# Mutations at a nanobody's interface with a Gemella ribosomal protein domain

The target is the ribosomal protein eL8/eL30/eS12/Gadd45 domain-containing protein from Gemella.

Target sequence: MIKAYNLLGLMQRAGKLITGEDLITKNLKNNKIKLLVIAEDCGMNTKKKLTDKANFYNVQCIEFSTIENISIAIGRDNRVAVGITDDGFIKKFKQLLEEGGKQ

Starting nanobody, numbered sequentially along the chain: QVQLQESGGGLVQPGGSLRLSCAASGFTFSNYSMYWVRQAPEKGLEWVSTISAKTGKTYYKDSVKGRFTVSRDNAKNTLYLQMNSLKPEDAAQYYCAKAKYSLINGIDGIDSRGQGTQVTVSS

Co-folded model of the target and the binder:
Amino acid sequence: MIKAYNLLGLMQRAGKLITGEDLITKNLKNNKIKLLVIAEDCGMNTKKKLTDKANFYNVQCIEFSTIENISIAIGRDNRVAVGITDDGFIKKFKQLLEEGGKQ
Amino acid sequence: QVQLQESGGGLVQPGGSLRLSCAASGFTFSNYSMYWVRQAPEKGLEWVSTISAKTGKTYYKDSVKGRFTVSRDNAKNTLYLQMNSLKPEDAAQYYCAKAKYSLINGIDGIDSRGQGTQVTVSS
């Protein structure tokens, strides 16, 4: 899990993450976001809204970690979700989740 | 070795109901989010429903929301799909599945599925 958090931090510094509900919505619509990562403890209404939009624009969603841990990893406050815009980072992130064991 | 075995399929009329079951073994069932996916003849595999291991939250493809209910019994290592108000477009081979990481939607990341159980909807 530490490696996955470090990769999120690297993605943020490289300018490859979209955060904030409005910006995520815009970048789902324009196909810049290739994977949407939603915190496990994201509120039910917000999670429904984001997953419905991702489904509409054919973007995969995964559930990962918590609001607190994601926010710390990317140096932000109260981030319920992050959109990843780079396929290379997505491949590595998914690999780290698989190697990290349990869902 | 992961084993998933679906059952409960059959023939029903439009508007009818079926309850699918999936018996799981060869892994710690309670640690994994579980999925229902389906495949109609000459069509690709389609995600239907997810139940999260950690949160117990359920997710559904839009076309089945309000009609299908996914549930699990961790003591019996069993996944369920209650299907109500069945439509002809729901006819498919239904598979119970496990994934490499916690998917909300989609099929990318599914690593195991059973042999499936056939659901047929006809008048």
């Amino acid at each position: 899990m530490i490696k996955a958090y470090n990769l999120l931090g690297l993605m943020q510094r490289a300018g490859k993450l979209i955060t904030g509900e409005d910006l995520i919505t815009k970048n789902l619509k324009n196909n810049k976001i290739k994977l949407l990562v939603i915190a496990e403890d994201c509120g039910m209404n917000t999670k429904k809204k984001l997953t419905d939009k991702a489904n509409f624009y054919n973007v995969q969603c995964i559930e990962f970690s918590t609001i607190e841990n994601i926010s710390i990893a990317i140096g932000r406050d109260n981030r319920v979700a992050v959109g990843i815009t780079d396929d290379g980072f997505i491949k590595k992130f998914k690999q780290l989740l698989e190697e990290g064991g349990k869902q | 070795q992961v084993q998933l075995q679906e059952s409960g399929g059959g023939l029903v009329q439009p508007g009818g109901s079926l309850r699918l079951s999936c018996a799981a073994s060869g892994f710690t069932f309670s640690n994994y989010s579980m999925y229902w996916v389906r495949q109609a003849p000459e069509k690709g595999l389609e995600w239907v429903s997810t139940i999260s291991a950690k949160t117990g939250k359920t997710y559904y493809k839009d076309s089945v929301k309000g009609r299908f209910t996914v549930s699990r019994d961790n003591a019996k290592n069993t996944l369920y799909l209650q299907m109500n108000s069945l439509k002809p477009e729901d006819a498919a081979q239904y598979y119970c599945a496990k994934a490499k990481y916690s998917l909300i939607n989609g099929i990318d990341g599914i690593d195991s599925r059973g042999q499936g159980t056939q659901v047929t909807v006809s008048s």

None of these binders has been made or assayed, and all structures and binding effects are predictions.

## CDR2, CDR1 and the middle of CDR3

The first variant carries Y59L in CDR2, replacing a tyrosine that hydrogen-bonds to target E63. It scores below the starting design and yields no reliable model of the complex. Leucine has neither the hydroxyl nor the broad ring, and either loss could be responsible.

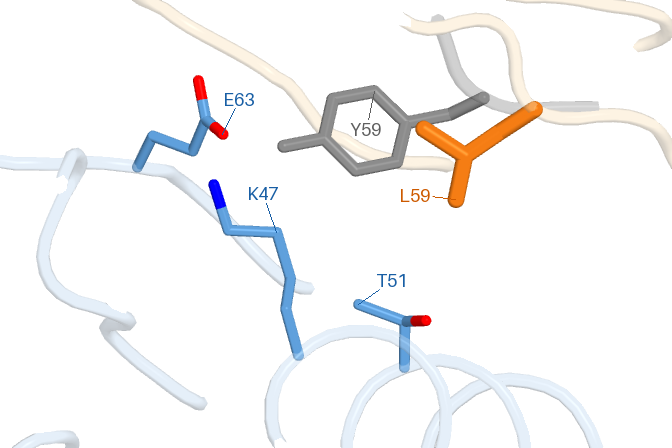
Y59L near target K47, T51 and E63, with the old side chain gray, the new one orange and target residues blue. The close-ups each come from a single predicted structure, whose polar contacts are dashed; the text goes by what most predictions agree on, which may be fewer bonds.

N31E and N105T are tried together. In CDR1, N31 grazes target K102 and Q103; in CDR3, N105 rests on target Q60 and hydrogen-bonds to target N55 and the C61 backbone. The pair scores far below the start, and its placement is uncertain. Disruption of the N105 bonds is a plausible cause, although the mutations are not separated.

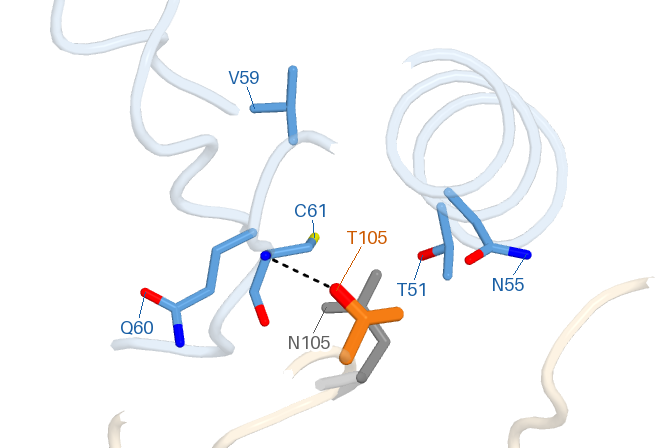
N105T beside target N55, V59, Q60 and C61.

S33T in CDR1 and L103Y in CDR3 alter two marginal contacts, the first with target Q103 and the second with target Q60 to I62. This variant also scores far below the start, with no dependable pose. Both side chains grow, so crowding at either site is possible.

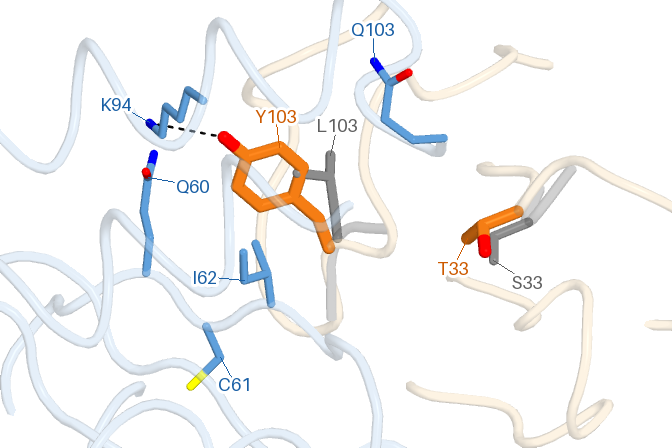
L103Y and S33T with target Q60, C61, I62, K94 and Q103.

S102P changes a CDR3 serine that lies against target Q103 and hydrogen-bonds to target E63 through both backbone and side chain. Scoring above the start, it becomes the best design so far. Proline keeps the backbone bond and packs against E63, while binder Y101 gains a hydrogen bond to target K94 and binder L103 settles on target Q60. The ring restricts the backbone and may hold the loop in a shape suited to the target strand.

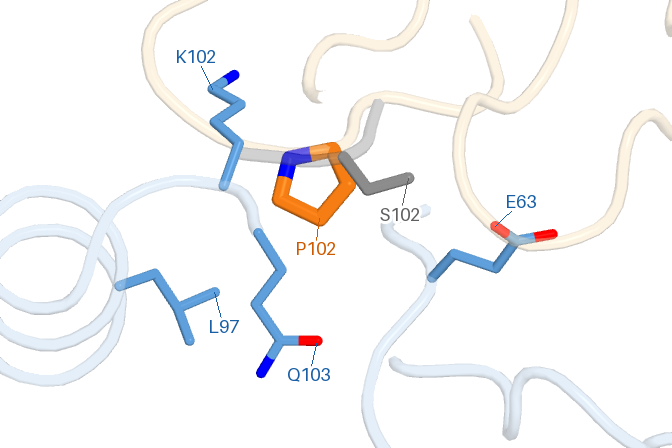
S102P near target E63, L97, K102 and Q103.

P102V then exchanges that proline against target E63 for valine. The result scores below the best design so far, so proline stays. Valine preserves both E63 contacts, but binder Y101 loses its bond to target K94, and binder I104 loses contact with target I38 and T51. This suggests that proline positions its neighbours better than serine or valine does.

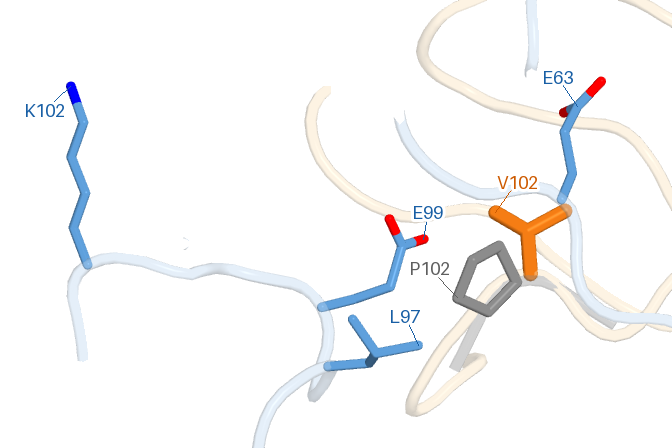
P102V near target E63, L97, E99 and K102.

## CDR1 and the target's tail

N31E returns alongside I107V in CDR3. Binder N31 only brushes target K102 and Q103, and I107 has no lasting partner. The combination scores above the best design so far, and both mutations are carried forward. E31 forms a salt bridge with target K102, V107 grazes target Q60, and binder P102 gains packing against target Q103. Charge pairing may help, though neither mutation can be credited alone. The result also points to N105T as the likelier liability in the earlier pair.

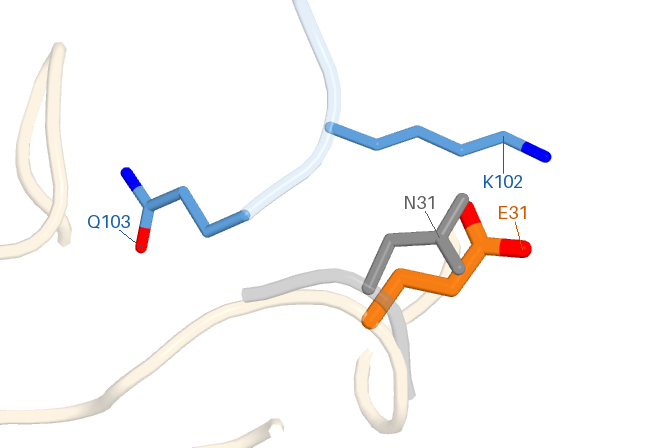
N31E beside target K102 and Q103.

Y35F removes the hydroxyl from a CDR1 tyrosine in faint contact with target Q103. It scores far below the best design so far. F35 makes no persistent contact, binder S33 gains a hydrogen bond to target Q103, and binder N105 loses its backbone bond to target Q60. The hydroxyl may support the loop arrangement, but these shifts do not readily explain so large a drop.

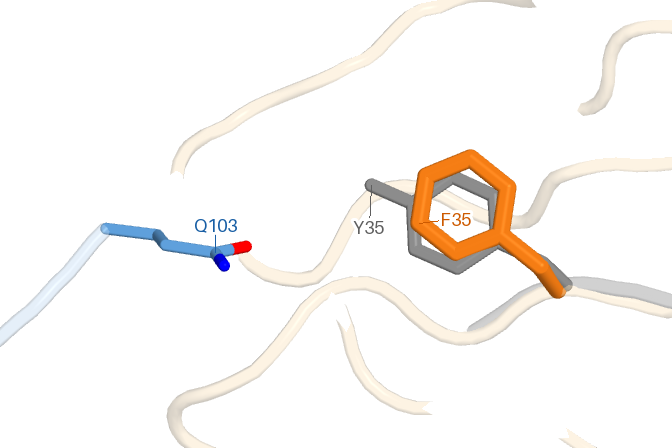
Y35F with target Q103.

## The target strand and its flanking helices

I104L alters a CDR3 residue nestled among target I38, T51, C61, I62 and E63, with a backbone bond to C61. The leucine variant scores far below the best design so far. Most contacts survive, but packing against target T51 disappears, as does the backbone bond from binder N105 to target Q60. Since the two residues are isomers, the site probably selects for isoleucine's shape.

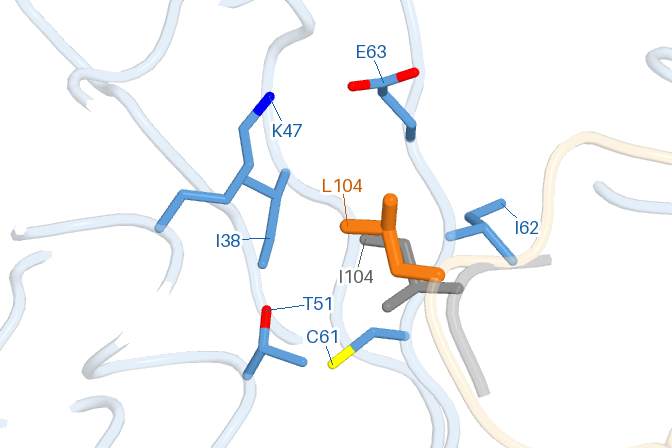
I104L among target I38, T51, C61, I62 and E63.

S52K replaces a CDR2 serine hydrogen-bonded to target E63, and the accompanying K100Y replaces a CDR3 lysine lying against target E98. Together they score about level with the best design so far and are not kept. K52 forms a salt bridge with target E63, and Y100 reaches target E98 and K102. Packing against the target helices increases while CDR1 loses contacts with the tail, so gains and losses may cancel.

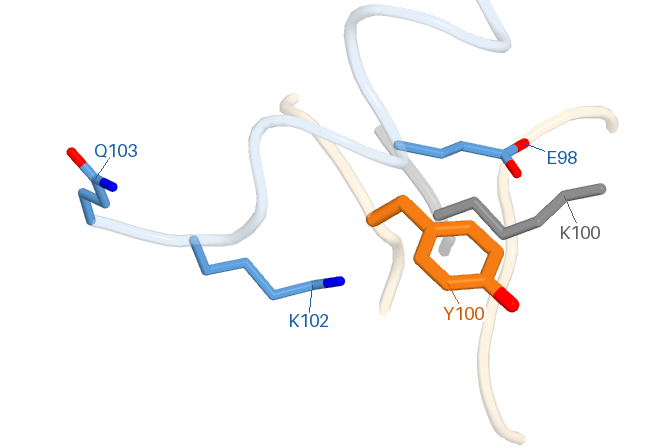
K100Y beside target E98, K102 and Q103.

In CDR3, D108L replaces an aspartate that makes a salt bridge with target K94 and a backbone hydrogen bond to target Q60. It scores far below the best design so far, and the nanobody cannot be placed reliably. Leucine cannot pair with the lysine's charge, which likely accounts for the drop.

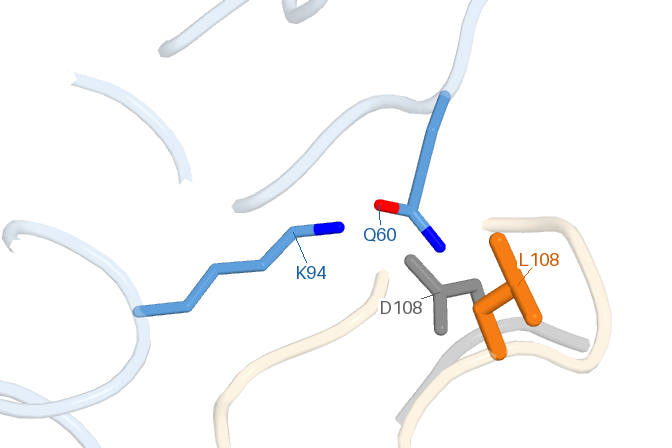
D108L with target Q60 and K94.

The next variant combines K54Y and K100H. In CDR2, K54 touches target Q103 and forms a salt bridge with target E40, while binder K100 leans on target E98. The pair scores far below the best design so far and gives no trustworthy complex. Loss of the E40 bridge is a reasonable suspect, but the histidine may contribute.

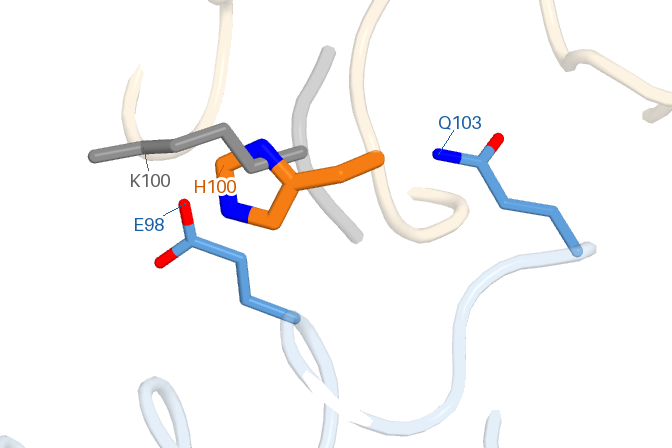
K100H, overlaid on the earlier design's pose, near target E98 and Q103.

K57T and K100P remove two lysines, one in CDR2 that skims target K47 and the one against target E98. This variant scores above the best design so far and takes its place. T57 has no stable contact, and P100 still rests on E98. Binder Y59 shifts from target K47 to T51, binder E31 leaves target K102, and binder S52 loses its bond to target E63. A stiffer CDR3 or less repulsion from K47 could each explain the gain.

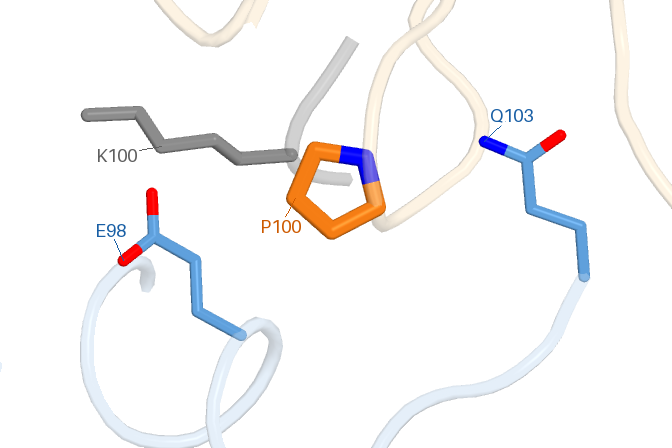
K100P beside target E98 and Q103.

## Loop contacts from the target's tail to its strand

E31S and S52R change binder residues that now do little directly: E31 has no steady partner, and S52 only grazes target E63. The variant scores far below the best design so far. R52 forms salt bridges with target E40 and E63, and both new residues hydrogen-bond to the backbone of target Q103. However, binder P102 and Y59 lose their packing against target E63 and T51, respectively, and binder D108 loses its bridge to target K94. The new bonds seem to come at the expense of more valuable contacts.

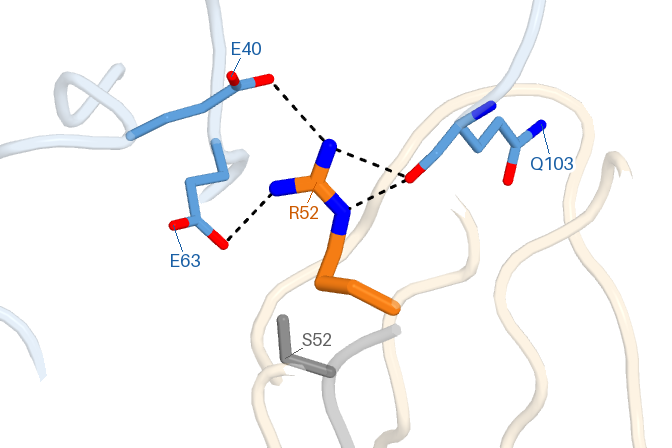
S52R among target E40, E63 and Q103.

P100Y puts tyrosine in place of the proline against target E98. The two designs score about the same, and proline is retained. Y100 also packs against E98, while binder K54, P102 and I104 each lose a packing contact. The position appears to accept quite different side chains.

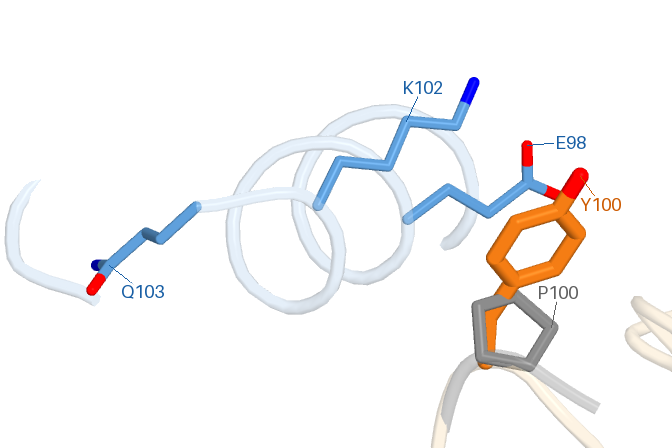
P100Y near target E98, K102 and Q103.

Y32Q, at a CDR1 position without a regular contact, is paired with N105S. Binder N105 rests on target Q60 and hydrogen-bonds to target N55, V59, Q60 and C61. This pair scores far below the best design so far. Q32 remains unengaged, and S105 keeps several bonds but loses the one to V59 and the packing against Q60. Binder D62 also approaches the like-charged target D52. Serine may be too short to replace asparagine, although its effect is not isolated.

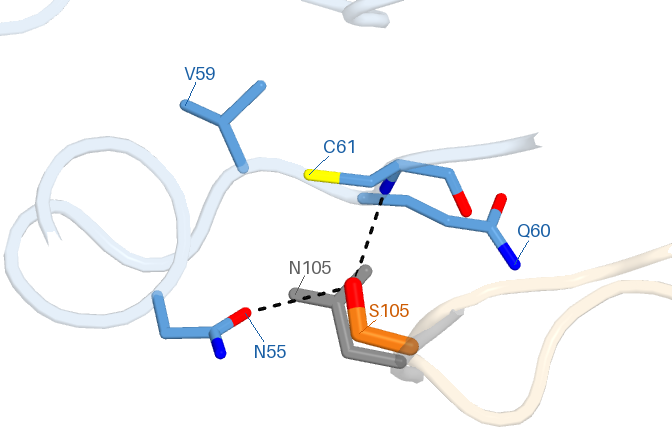
N105S beside target N55, V59, Q60 and C61.

Y32N changes the same unengaged tyrosine on its own. It scores on a par with the best design so far and is not adopted. N32 likewise finds no steady partner. This tolerance suggests, without proving, that N105S caused the preceding drop.

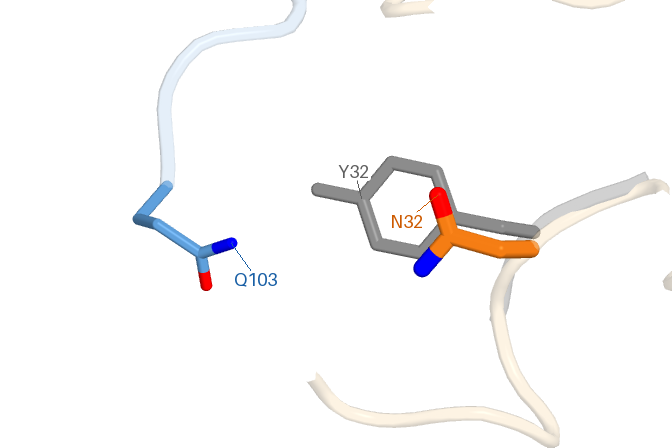
Y32N with target Q103.

## The interface as a whole

The best design overall carries N31E, K57T, K100P, S102P and I107V. It scores far above the start, and its interface is predicted with confidence.

Final sequence: QVQLQESGGGLVQPGGSLRLSCAASGFTFSEYSMYWVRQAPEKGLEWVSTISAKTGTTYYKDSVKGRFTVSRDNAKNTLYLQMNSLKPEDAAQYYCAKAPYPLINGVDGIDSRGQGTQVTVSS

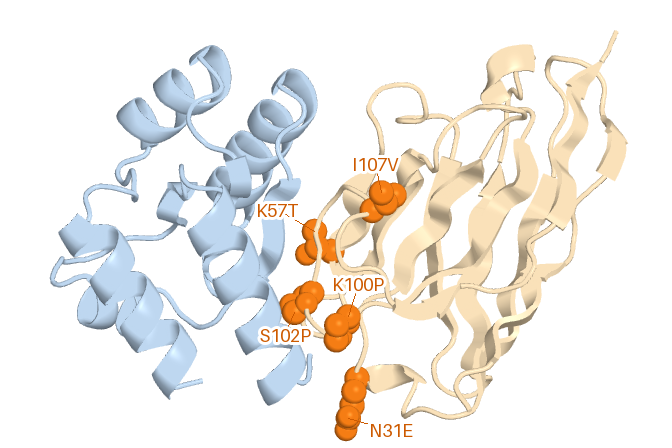
The final complex, with the target pale blue, the binder pale orange and side chains that differ from the start as orange spheres.

The predictions favor a CDR3 that pairs its backbone with the target strand from Q60 to E63. On the binder, this means proline at 102, isoleucine at 104, probably asparagine at 105, and aspartate at 108 opposite target K94. Binder Y101, never varied, covers target I62, K94, L97 and E98. Outside CDR3, the models prefer tyrosines at 35 and 59 and probably lysine at 54 facing target E40. Framework W47 and K65, also unvaried, meet target N55 and D52, while binder positions 32 and 100 allow some variety.

Changes to avoid are those that remove the charge pairs at 54 and 108, add peripheral bonds while displacing CDR3 contacts, or treat near matches such as I104L and Y35F as interchangeable.